Shaping a nanobody against RuvA

A leucine in the last helix of RuvA, with a lysine next to it, lies beneath the starting nanobody's CDR1 and CDR2. The target is this subunit of the Holliday junction branch migration complex, from a Cloacimonadota bacterium. All structures and binding effects here are computed, and however reasonable they look, none has been measured.

Target sequence: MVDYVKGKIVHKSPTSVVVEIGGFGIKVNIPISTSESIGNEGEGVKLLTFITIKNEELNLYGFATLNEKELFRKLVSVQGIGAKTALRILSETLVETFERAVVEEDMNTLTSIHGIGPKTAKRIMFELKEEIKEALPIAQIPPIKKEAISGLVSLGFKATKARELVERVLKEKKIDTLEELIKETLKGV

Starting nanobody: QVQLVESGGGLVQAGGSLRLSCVVSGSTFGVLVMGWYRQAPGKQRELVAAIFSDGGTHYVDSVKGRFTISKDNAKKTVYLQMNSLKPEDTADYFCNLLQRDDGLVAVWGQGTQVTVSS

Backbone model:
């Protein structure tokens, strides 16, 4: 129904934002991480949105990326997981980290999220593992090594140096996310 | 579109301090790291300091203990506090960010000149 909103921020809190669009103020519930990444009051914003009906109230949820929106949609489809828990998951972990943990059945990573116990983690894995695997065909999951090297080249590193730095980190540590790989690689500079 | 504007550069005597600011306009979604780089005349641009999305920081050895990177998410601003400045710190200072937007893309500011006189 409402796929995105684009407008000016007229009010912002850690968990919500009011976006003015053509004279309407639209309240959008957002992850804390999204609140920290968007602008301040008076600035423009675009949020990808998802609408729900609960207790005869319309609730609009907003996200910075399609991956976050799609994970939210998947999470709220799991019995026992509501919008509040789904927002907490998105606030506490990256989509890539969470989806990898589900596919690999990494109980420790899943239960590290506040409000996610072993029973809930098992339900998430049971209900979402195959859907997440289908959404990430092998050809659409490039090695994080290749992406990290490309990222360093865009920061001005020579390709040979970028490759050397990334490969050194990967030889010494098991790293499953692009963000952590970039972080560890830059720490070695 | 994301744009970065640096400010706070200038002329300062050795041993002095400056604070650089980098204001981000546009969306910071997907930003993995923000940083300060510098380029002296005739030299390649080099990393000075980085701040990651989790708040962690990294400094190259030549500035460790003298420079501090920080951010104010509400103002979408990254700072570089430069203390105990040396003539060797003279360079153009550039703010950047690395953002995931259909691949990793670096966005650079225009730079601000820092000159440290002896």
């Amino acid at each position: 129904m409402v796929d995105y909103v684009k407008g000016k921020i007229v009010h912002k809190s850690p968990t919500s934002v009011v976006v003015e669009i053509g004279g309407f103020g639209i309240k959008v519930n957002i992850p804390i991480s999204t609140s920290e990444s968007i602008g301040n009051e008076g600035e423009g914003v675009k949020l990808l949105t998802f609408i729900t009906i609960k207790n005869e109230e319309l609730n609009l949820y907003g996200f910075a990326t399609l991956n976050e929106k799609e994970l939210f949609r998947k999470l709220v489809s799991v019995q026992g997981i509501g919008a509040k828990t789904a927002l907490r998951i998105l606030s506490e972990t990256l989509v890539e980290t969470f989806e990898r943990a589900v596919v690999e059945e990494d109980m420790n990573t899943l239960t590290s999220i506040h409000g996610i116990g072993p029973k809930t983690a098992k339900r998430i894995m049971f209900e979402l593992k195959e859907e997440i695997k289908e959404a990430l065909p092998i050809a659409q999951i490039p090695p994080i090594k290749k992406e990290a090297i490309s990222g360093l080249v865009s920061l001005g590193f020579k390709a040979t140096k970028a490759r050397e730095l990334v490969e050194r980190v990967l030889k010494e540590k098991k790293i499953d996310t692009l963000e952590e790989l970039i972080k560890e690689t830059l720490k070695g500079v | 579109q994301v744009q970065l504007v640096e400010s706070g550069g200038g002329l300062v005597q050795a041993g002095g301090s400056l604070r650089l600011s980098c204001v981000v306009s546009g969306s910071t979604f997907g930003v993995l790291v923000m940083g300060w780089y510098r380029q002296a005349p005739g030299k390649q641009r080099e990393l000075v300091a980085a701040i990651f999305s989790d708040g962690g920081t990294h400094y190259v050895d030549s500035v460790k203990g003298r420079f501090t990177i920080s951010k104010d998410n509400a103002k979408k601003t990254v700072y570089l506090q430069m203390n105990s400045l040396k003539p060797e710190d003279t360079a153009d200072y550039f703010c950047n960010l690395l953002q995931r937007d259909d691949g990793l893309v670096a966005v650079w500011g225009q730079g601000t000149q820092v000159t440290v006189s002896s």

Residues are numbered sequentially along each chain, not by an antibody scheme. Every swap is in the nanobody, and each variant is compared with the parent, the best design up to that point.

Variant 1. With F29S, H58T and A106L, predicted affinity falls steeply. In the parent, CDR1's Phe29 rests on target Ser37, CDR2's His58 hydrogen-bonds to the backbone of target Leu186, and CDR3's Ala106 lies against target Ser154 and Leu155. The variant has no reliable pose, so the loss cannot be traced to one swap.

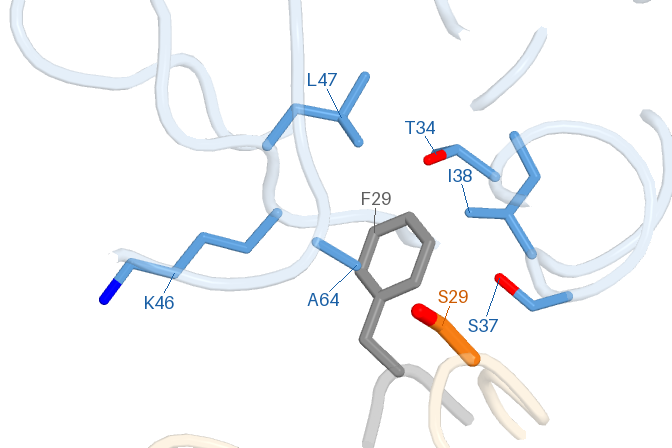
F29S near target Thr34, Ser37 and Ile38, with the old side chain gray, the new one orange and target residues blue. In every panel, a dashed line is a polar contact in that particular model; the text goes by what most predictions agree on, which may be fewer bonds.

Variant 2. F52Y, H58Y and R100L make the modelled interaction much weaker. The parent's Phe52, in CDR2, covers target Lys183 and Leu186, while CDR3's Arg100 forms salt bridges with target Glu96 and Glu147. Again no dependable pose emerges. The tyrosines may crowd the helix, but the lost charge could also matter.

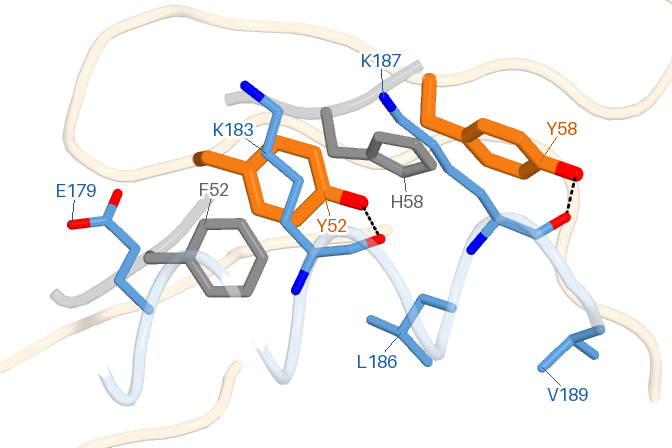
H58Y and F52Y beside target Lys183, Leu186, Lys187 and Val189.

Variant 3. The combination T28D, L32F and G103R is predicted to be advantageous. In CDR1, Phe32 lies on target Leu178 and Glu179 as the leucine did, perhaps covering them more fully with its ring. Asp28 makes no lasting contact, and CDR3's Arg103 only grazes target Glu147. The pose shifts, bringing framework Tyr37 onto target Leu155. The swaps share the credit, and this variant becomes the parent.

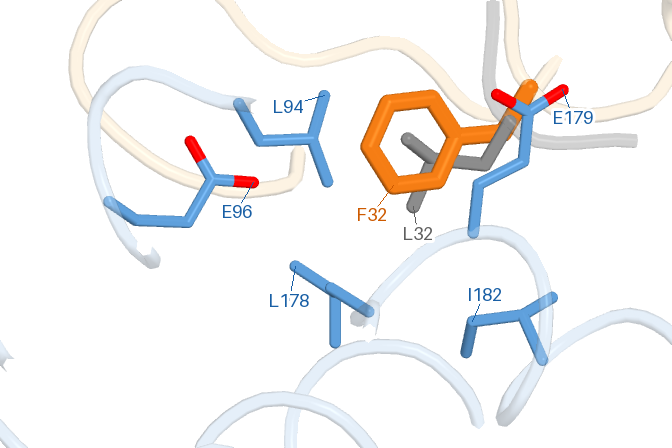
L32F with target Leu178, Glu179 and Ile182.

Variant 4. Predicted affinity rises with Q99R and R100Y, both in CDR3. Position 100 trades its salt bridge to target Glu147 for packing on target Leu178, suggesting that a ring can serve here in place of a charge. Arg99, like the glutamine before it, has no steady partner, and nanobody Ala106 leaves target Leu155. Both swaps are carried forward.

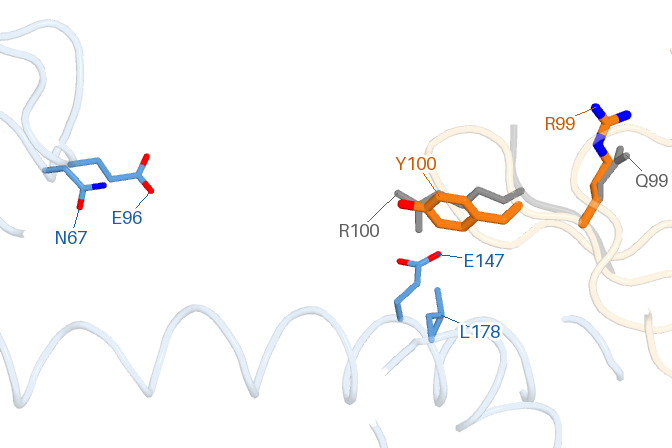
R100Y and Q99R near target Glu96, Glu147 and Leu178.

Variant 5. R103G with L104Q is predicted to be severely damaging. CDR3's Leu104 sits among target Glu147, Gly151, Leu178 and Ile182, with a backbone hydrogen bond to Glu147. Glutamine keeps only the Leu178 packing, and the backbone bond moves to target Ser154. Nanobody Phe32 and Val33 also lose target Leu178 and Leu186, respectively. A polar amide probably suits this greasy hollow poorly, though Gly103 may contribute by loosening the loop.

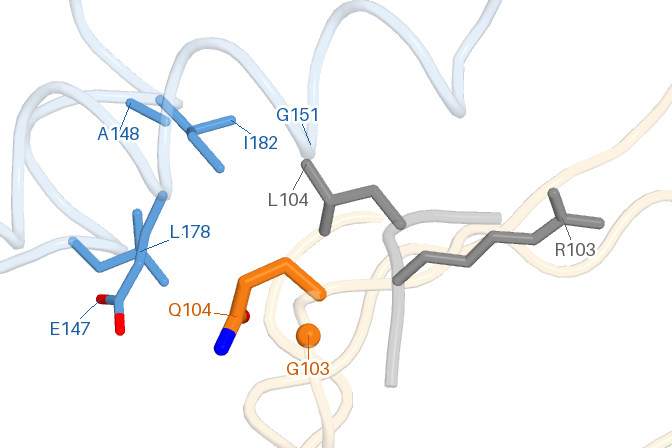
L104Q and R103G with target Glu147, Gly151, Leu178 and Ile182.

Variant 6. After the CDR1 swaps F32L and V33L, the modelled interaction gets far weaker. Leu32 keeps target Glu179 but loses Leu178. Where Val33 sat firmly on target Leu186, Leu33 merely brushes it and Ile182. All these nanobody side chains are hydrophobic, so shape is the likely problem.

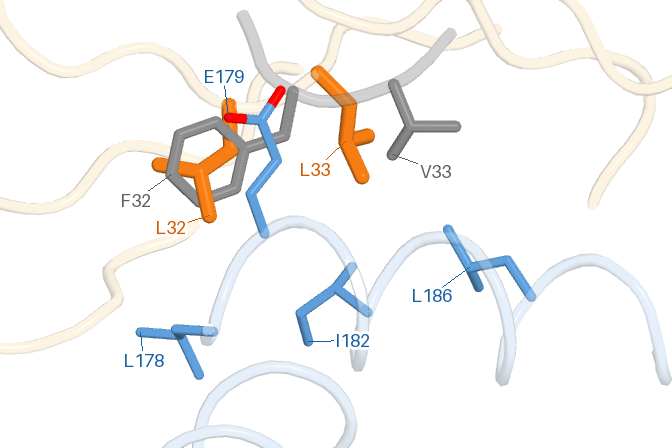
F32L and V33L against target Leu178, Glu179, Ile182 and Leu186.

Variant 7. V31A and H58Y bring a large fall in predicted affinity. CDR1's Val31 had only a glancing contact with target Glu179, which alanine loses. His58 hydrogen-bonds to the backbone of target Leu186 and Val189, whereas tyrosine retains only the Val189 bond. Framework Trp108 also loses its bond to the backbone of target Ser154. The smaller imidazole plausibly fits the helix end better, although its effect is not isolated.

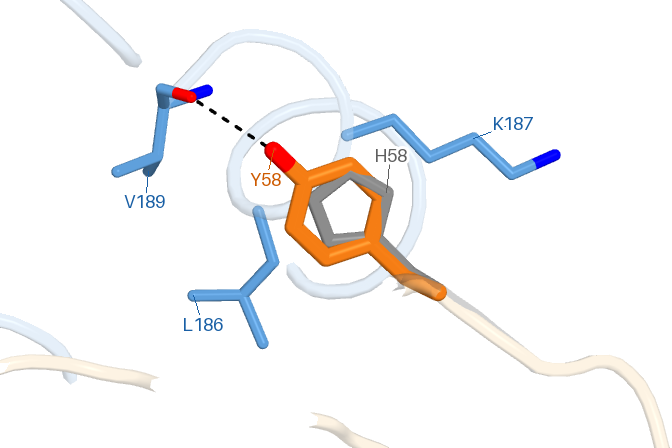
H58Y beside target Leu186, Lys187 and Val189, with the old nanobody laid onto the new pose.

Variant 8. Together, F52E, S53Y and Y100F are predicted to be highly damaging. They remove the CDR2 ring lying across target Lys183, Leu186 and Lys187, along with the hydrogen bond from nanobody Ser53 to target Glu179. No credible pose remains. Glutamate might seem a natural partner for lysines, but their hydrocarbon stems may favor a nonpolar cover.

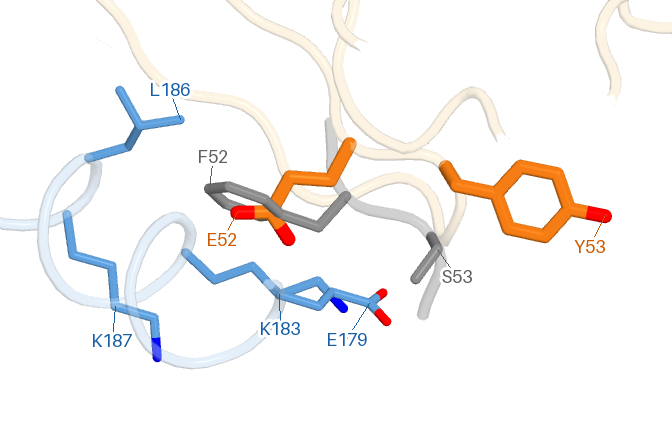
F52E and S53Y near target Glu179, Lys183, Leu186 and Lys187.

Variant 9. The modelled interaction weakens greatly with V33F, F52Y and A106L. Each swap enlarges a side chain that already touches the target: Val33 and Phe52 at target Leu186, and Ala106 at target Ser154. Overcrowding is a reasonable guess, but the placement is too uncertain to confirm it.

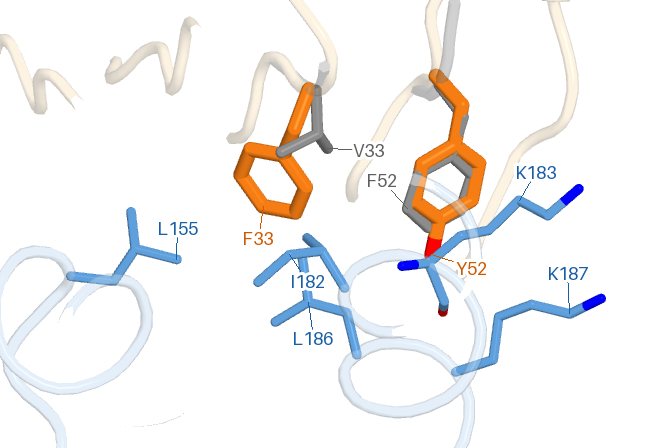
F52Y and V33F laid onto the parent's pose, near target Ile182, Lys183 and Leu186.

Variant 10. With F52S, D54L and N96Y, predicted affinity drops sharply. Serine cannot cover the surface that Phe52 did, and leucine cannot replace the salt bridge from CDR2's Asp54 to target Lys183. In CDR3, Asn96 had hardly reached target Leu155. The variant finds no settled pose, possibly because Lys183 loses both its cover and its countercharge.

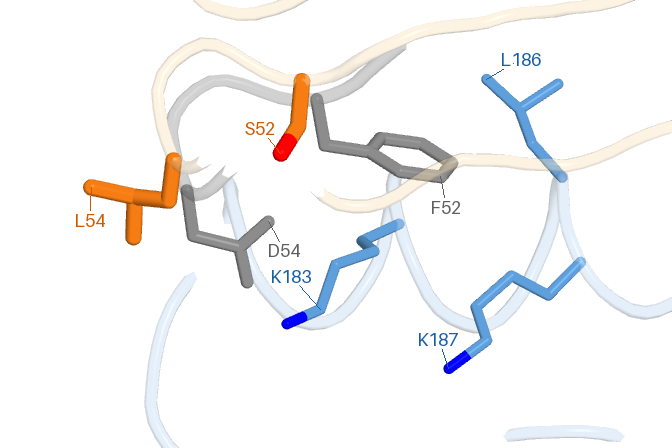
F52S and D54L laid onto the parent's pose, near target Lys183, Leu186 and Lys187.

Variant 11. D101L and D102G make the modelled interaction stronger. Neither CDR3 aspartate had a steady partner. Leu101 now lies along target Ser33, Glu36 and Ser37, while Gly102 skims target Thr65. As the pose shifts, nanobody Arg99 forms a salt bridge with target Glu36, Arg103 hydrogen-bonds to the backbone of target Ser37, and Phe29 reaches target Leu94. Shedding negative charge may let the loop approach this acidic helix, where the arginines introduced earlier find partners. This variant is the new parent.

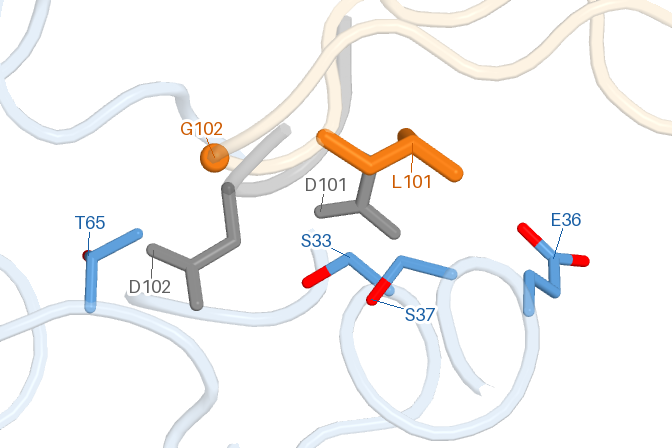
D101L and D102G near target Ser33, Glu36, Ser37 and Thr65, with the old nanobody laid onto the new pose.

Variant 12. The set F32M, R103H and V105W is predicted to be very damaging. Met32 preserves the packing on target Leu178 and Glu179. In CDR3, however, Arg103 and Val105 both touched target Ser37, and their replacements only graze target Glu147 and Ser154, respectively. Nanobody Phe29 also leaves target Leu94. The contacts point more toward the CDR3 swaps than toward methionine.

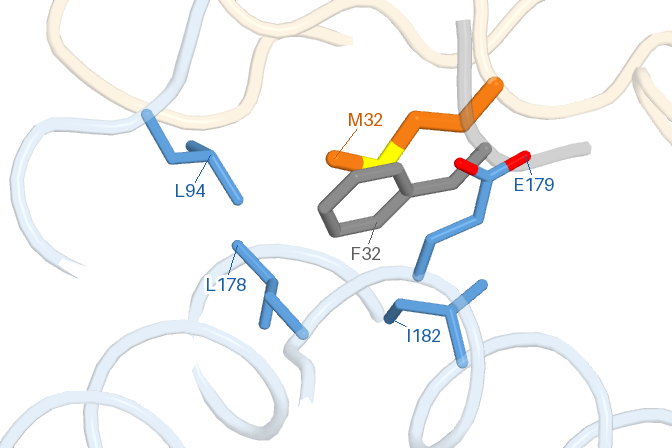
F32M with target Leu94, Leu178 and Glu179.

Variant 13. Predicted affinity falls a long way with F52P and R103S. Proline removes the ring over target Leu186 and may distort CDR2, while serine is probably too short to repeat arginine's bond to target Ser37. No trustworthy pose is found, as with every replacement of Phe52 so far, though none was made alone.

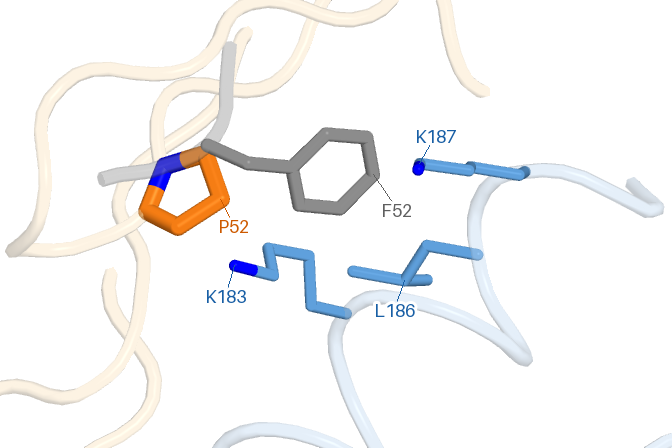
F52P beside target Lys183, Leu186 and Lys187.

Variant 14. Y100L, L101T and V105T leave the modelled interaction much weaker. Leu100 keeps target Leu178 but misses Leu94, which the tyrosine also reached in the parent. Neither threonine holds on to the helix bearing target Ser37. The pose shifts, and nanobody Val33 loses target Leu186. Even this polar helix seems to favor nonpolar side chains against it.

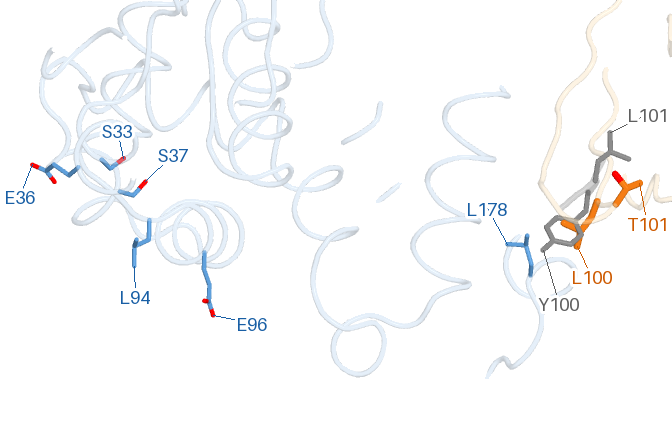
Y100L and L101T with target Ser33, Glu36, Ser37, Leu94 and Leu178.

Variant 15. With L101Y, R103Q and L104W, predicted affinity falls substantially. Tyr101 adds hydrogen bonds to target Glu68 and the Ser33 backbone, and Trp104 keeps leucine's packing partners while adding target Ser150. Yet Gln103 loses target Ser37, and nanobody Tyr37, Leu98 and Arg99 part from target Leu155, Ile182 and Glu36, respectively. The larger rings may win local contacts at the expense of the surrounding fit.

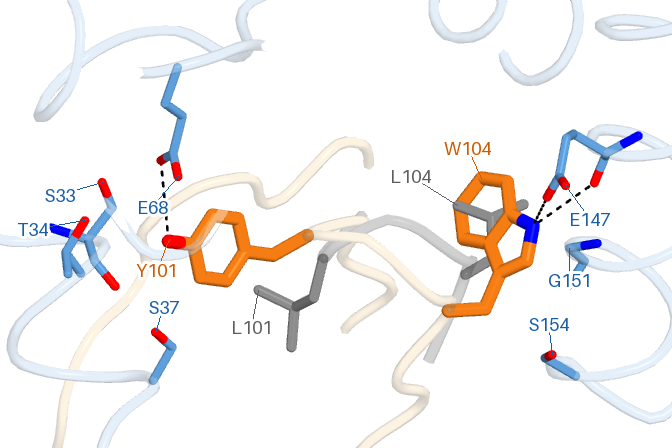
L104W and L101Y near target Ser33, Glu68, Glu147 and Gly151, with the old nanobody laid onto the new pose.

Variant 16. F29E and L104R are predicted to do major damage. The parent's Phe29 rests on target Glu92, Thr93 and Leu94, and its Leu104 occupies the hollow by target Ile182. Both swaps put charge where nonpolar packing was, which may explain why no convincing pose results.

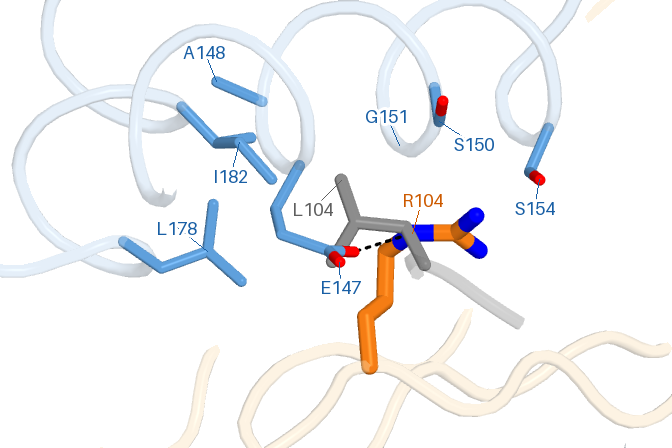
L104R among target Glu147, Gly151, Leu178 and Ile182.

The best design overall is variant 11, carrying T28D, L32F, Q99R, R100Y, D101L, D102G and G103R. Its interface is confidently modelled, and its predicted affinity is far above that of the start.

Final nanobody: QVQLVESGGGLVQAGGSLRLSCVVSGSDFGVFVMGWYRQAPGKQRELVAAIFSDGGTHYVDSVKGRFTISKDNAKKTVYLQMNSLKPEDTADYFCNLLRYLGRLVAVWGQGTQVTVSS

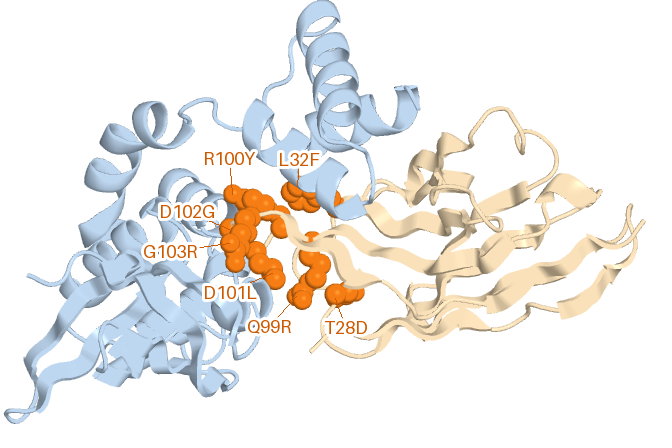
The final complex, with the target pale blue, the nanobody pale orange and side chains that differ from the start as orange spheres.

The predictions favor close nonpolar packing on the target's last helix and its neighbors, though swaps made in groups leave individual preferences as inferences. Target Leu178 takes the rings of nanobody Phe32 and Tyr100, the hollow by target Gly151 and Ile182 takes Leu104, and target Leu186 takes compact Val33 and aromatic Phe52. Nanobody Tyr37, Leu98 and Trp108 cover target Leu155, and Phe29 covers target Leu94. Around this core, the favored polar groups are Ser53 for target Glu179, Asp54 for target Lys183 and His58 for the backbone at the target's chain end.

Along target Ser33 to Ser37, the models prefer a CDR3 with nonpolar Leu101 and Val105, flexible Gly102 and arginines at 99 and 103. They argue against acidic residues at that loop's tip, polar or charged side chains at 29 and 104, replacing Phe52 or His58, and extra bulk at 33 or 104 to 106, where the fit already appears snug.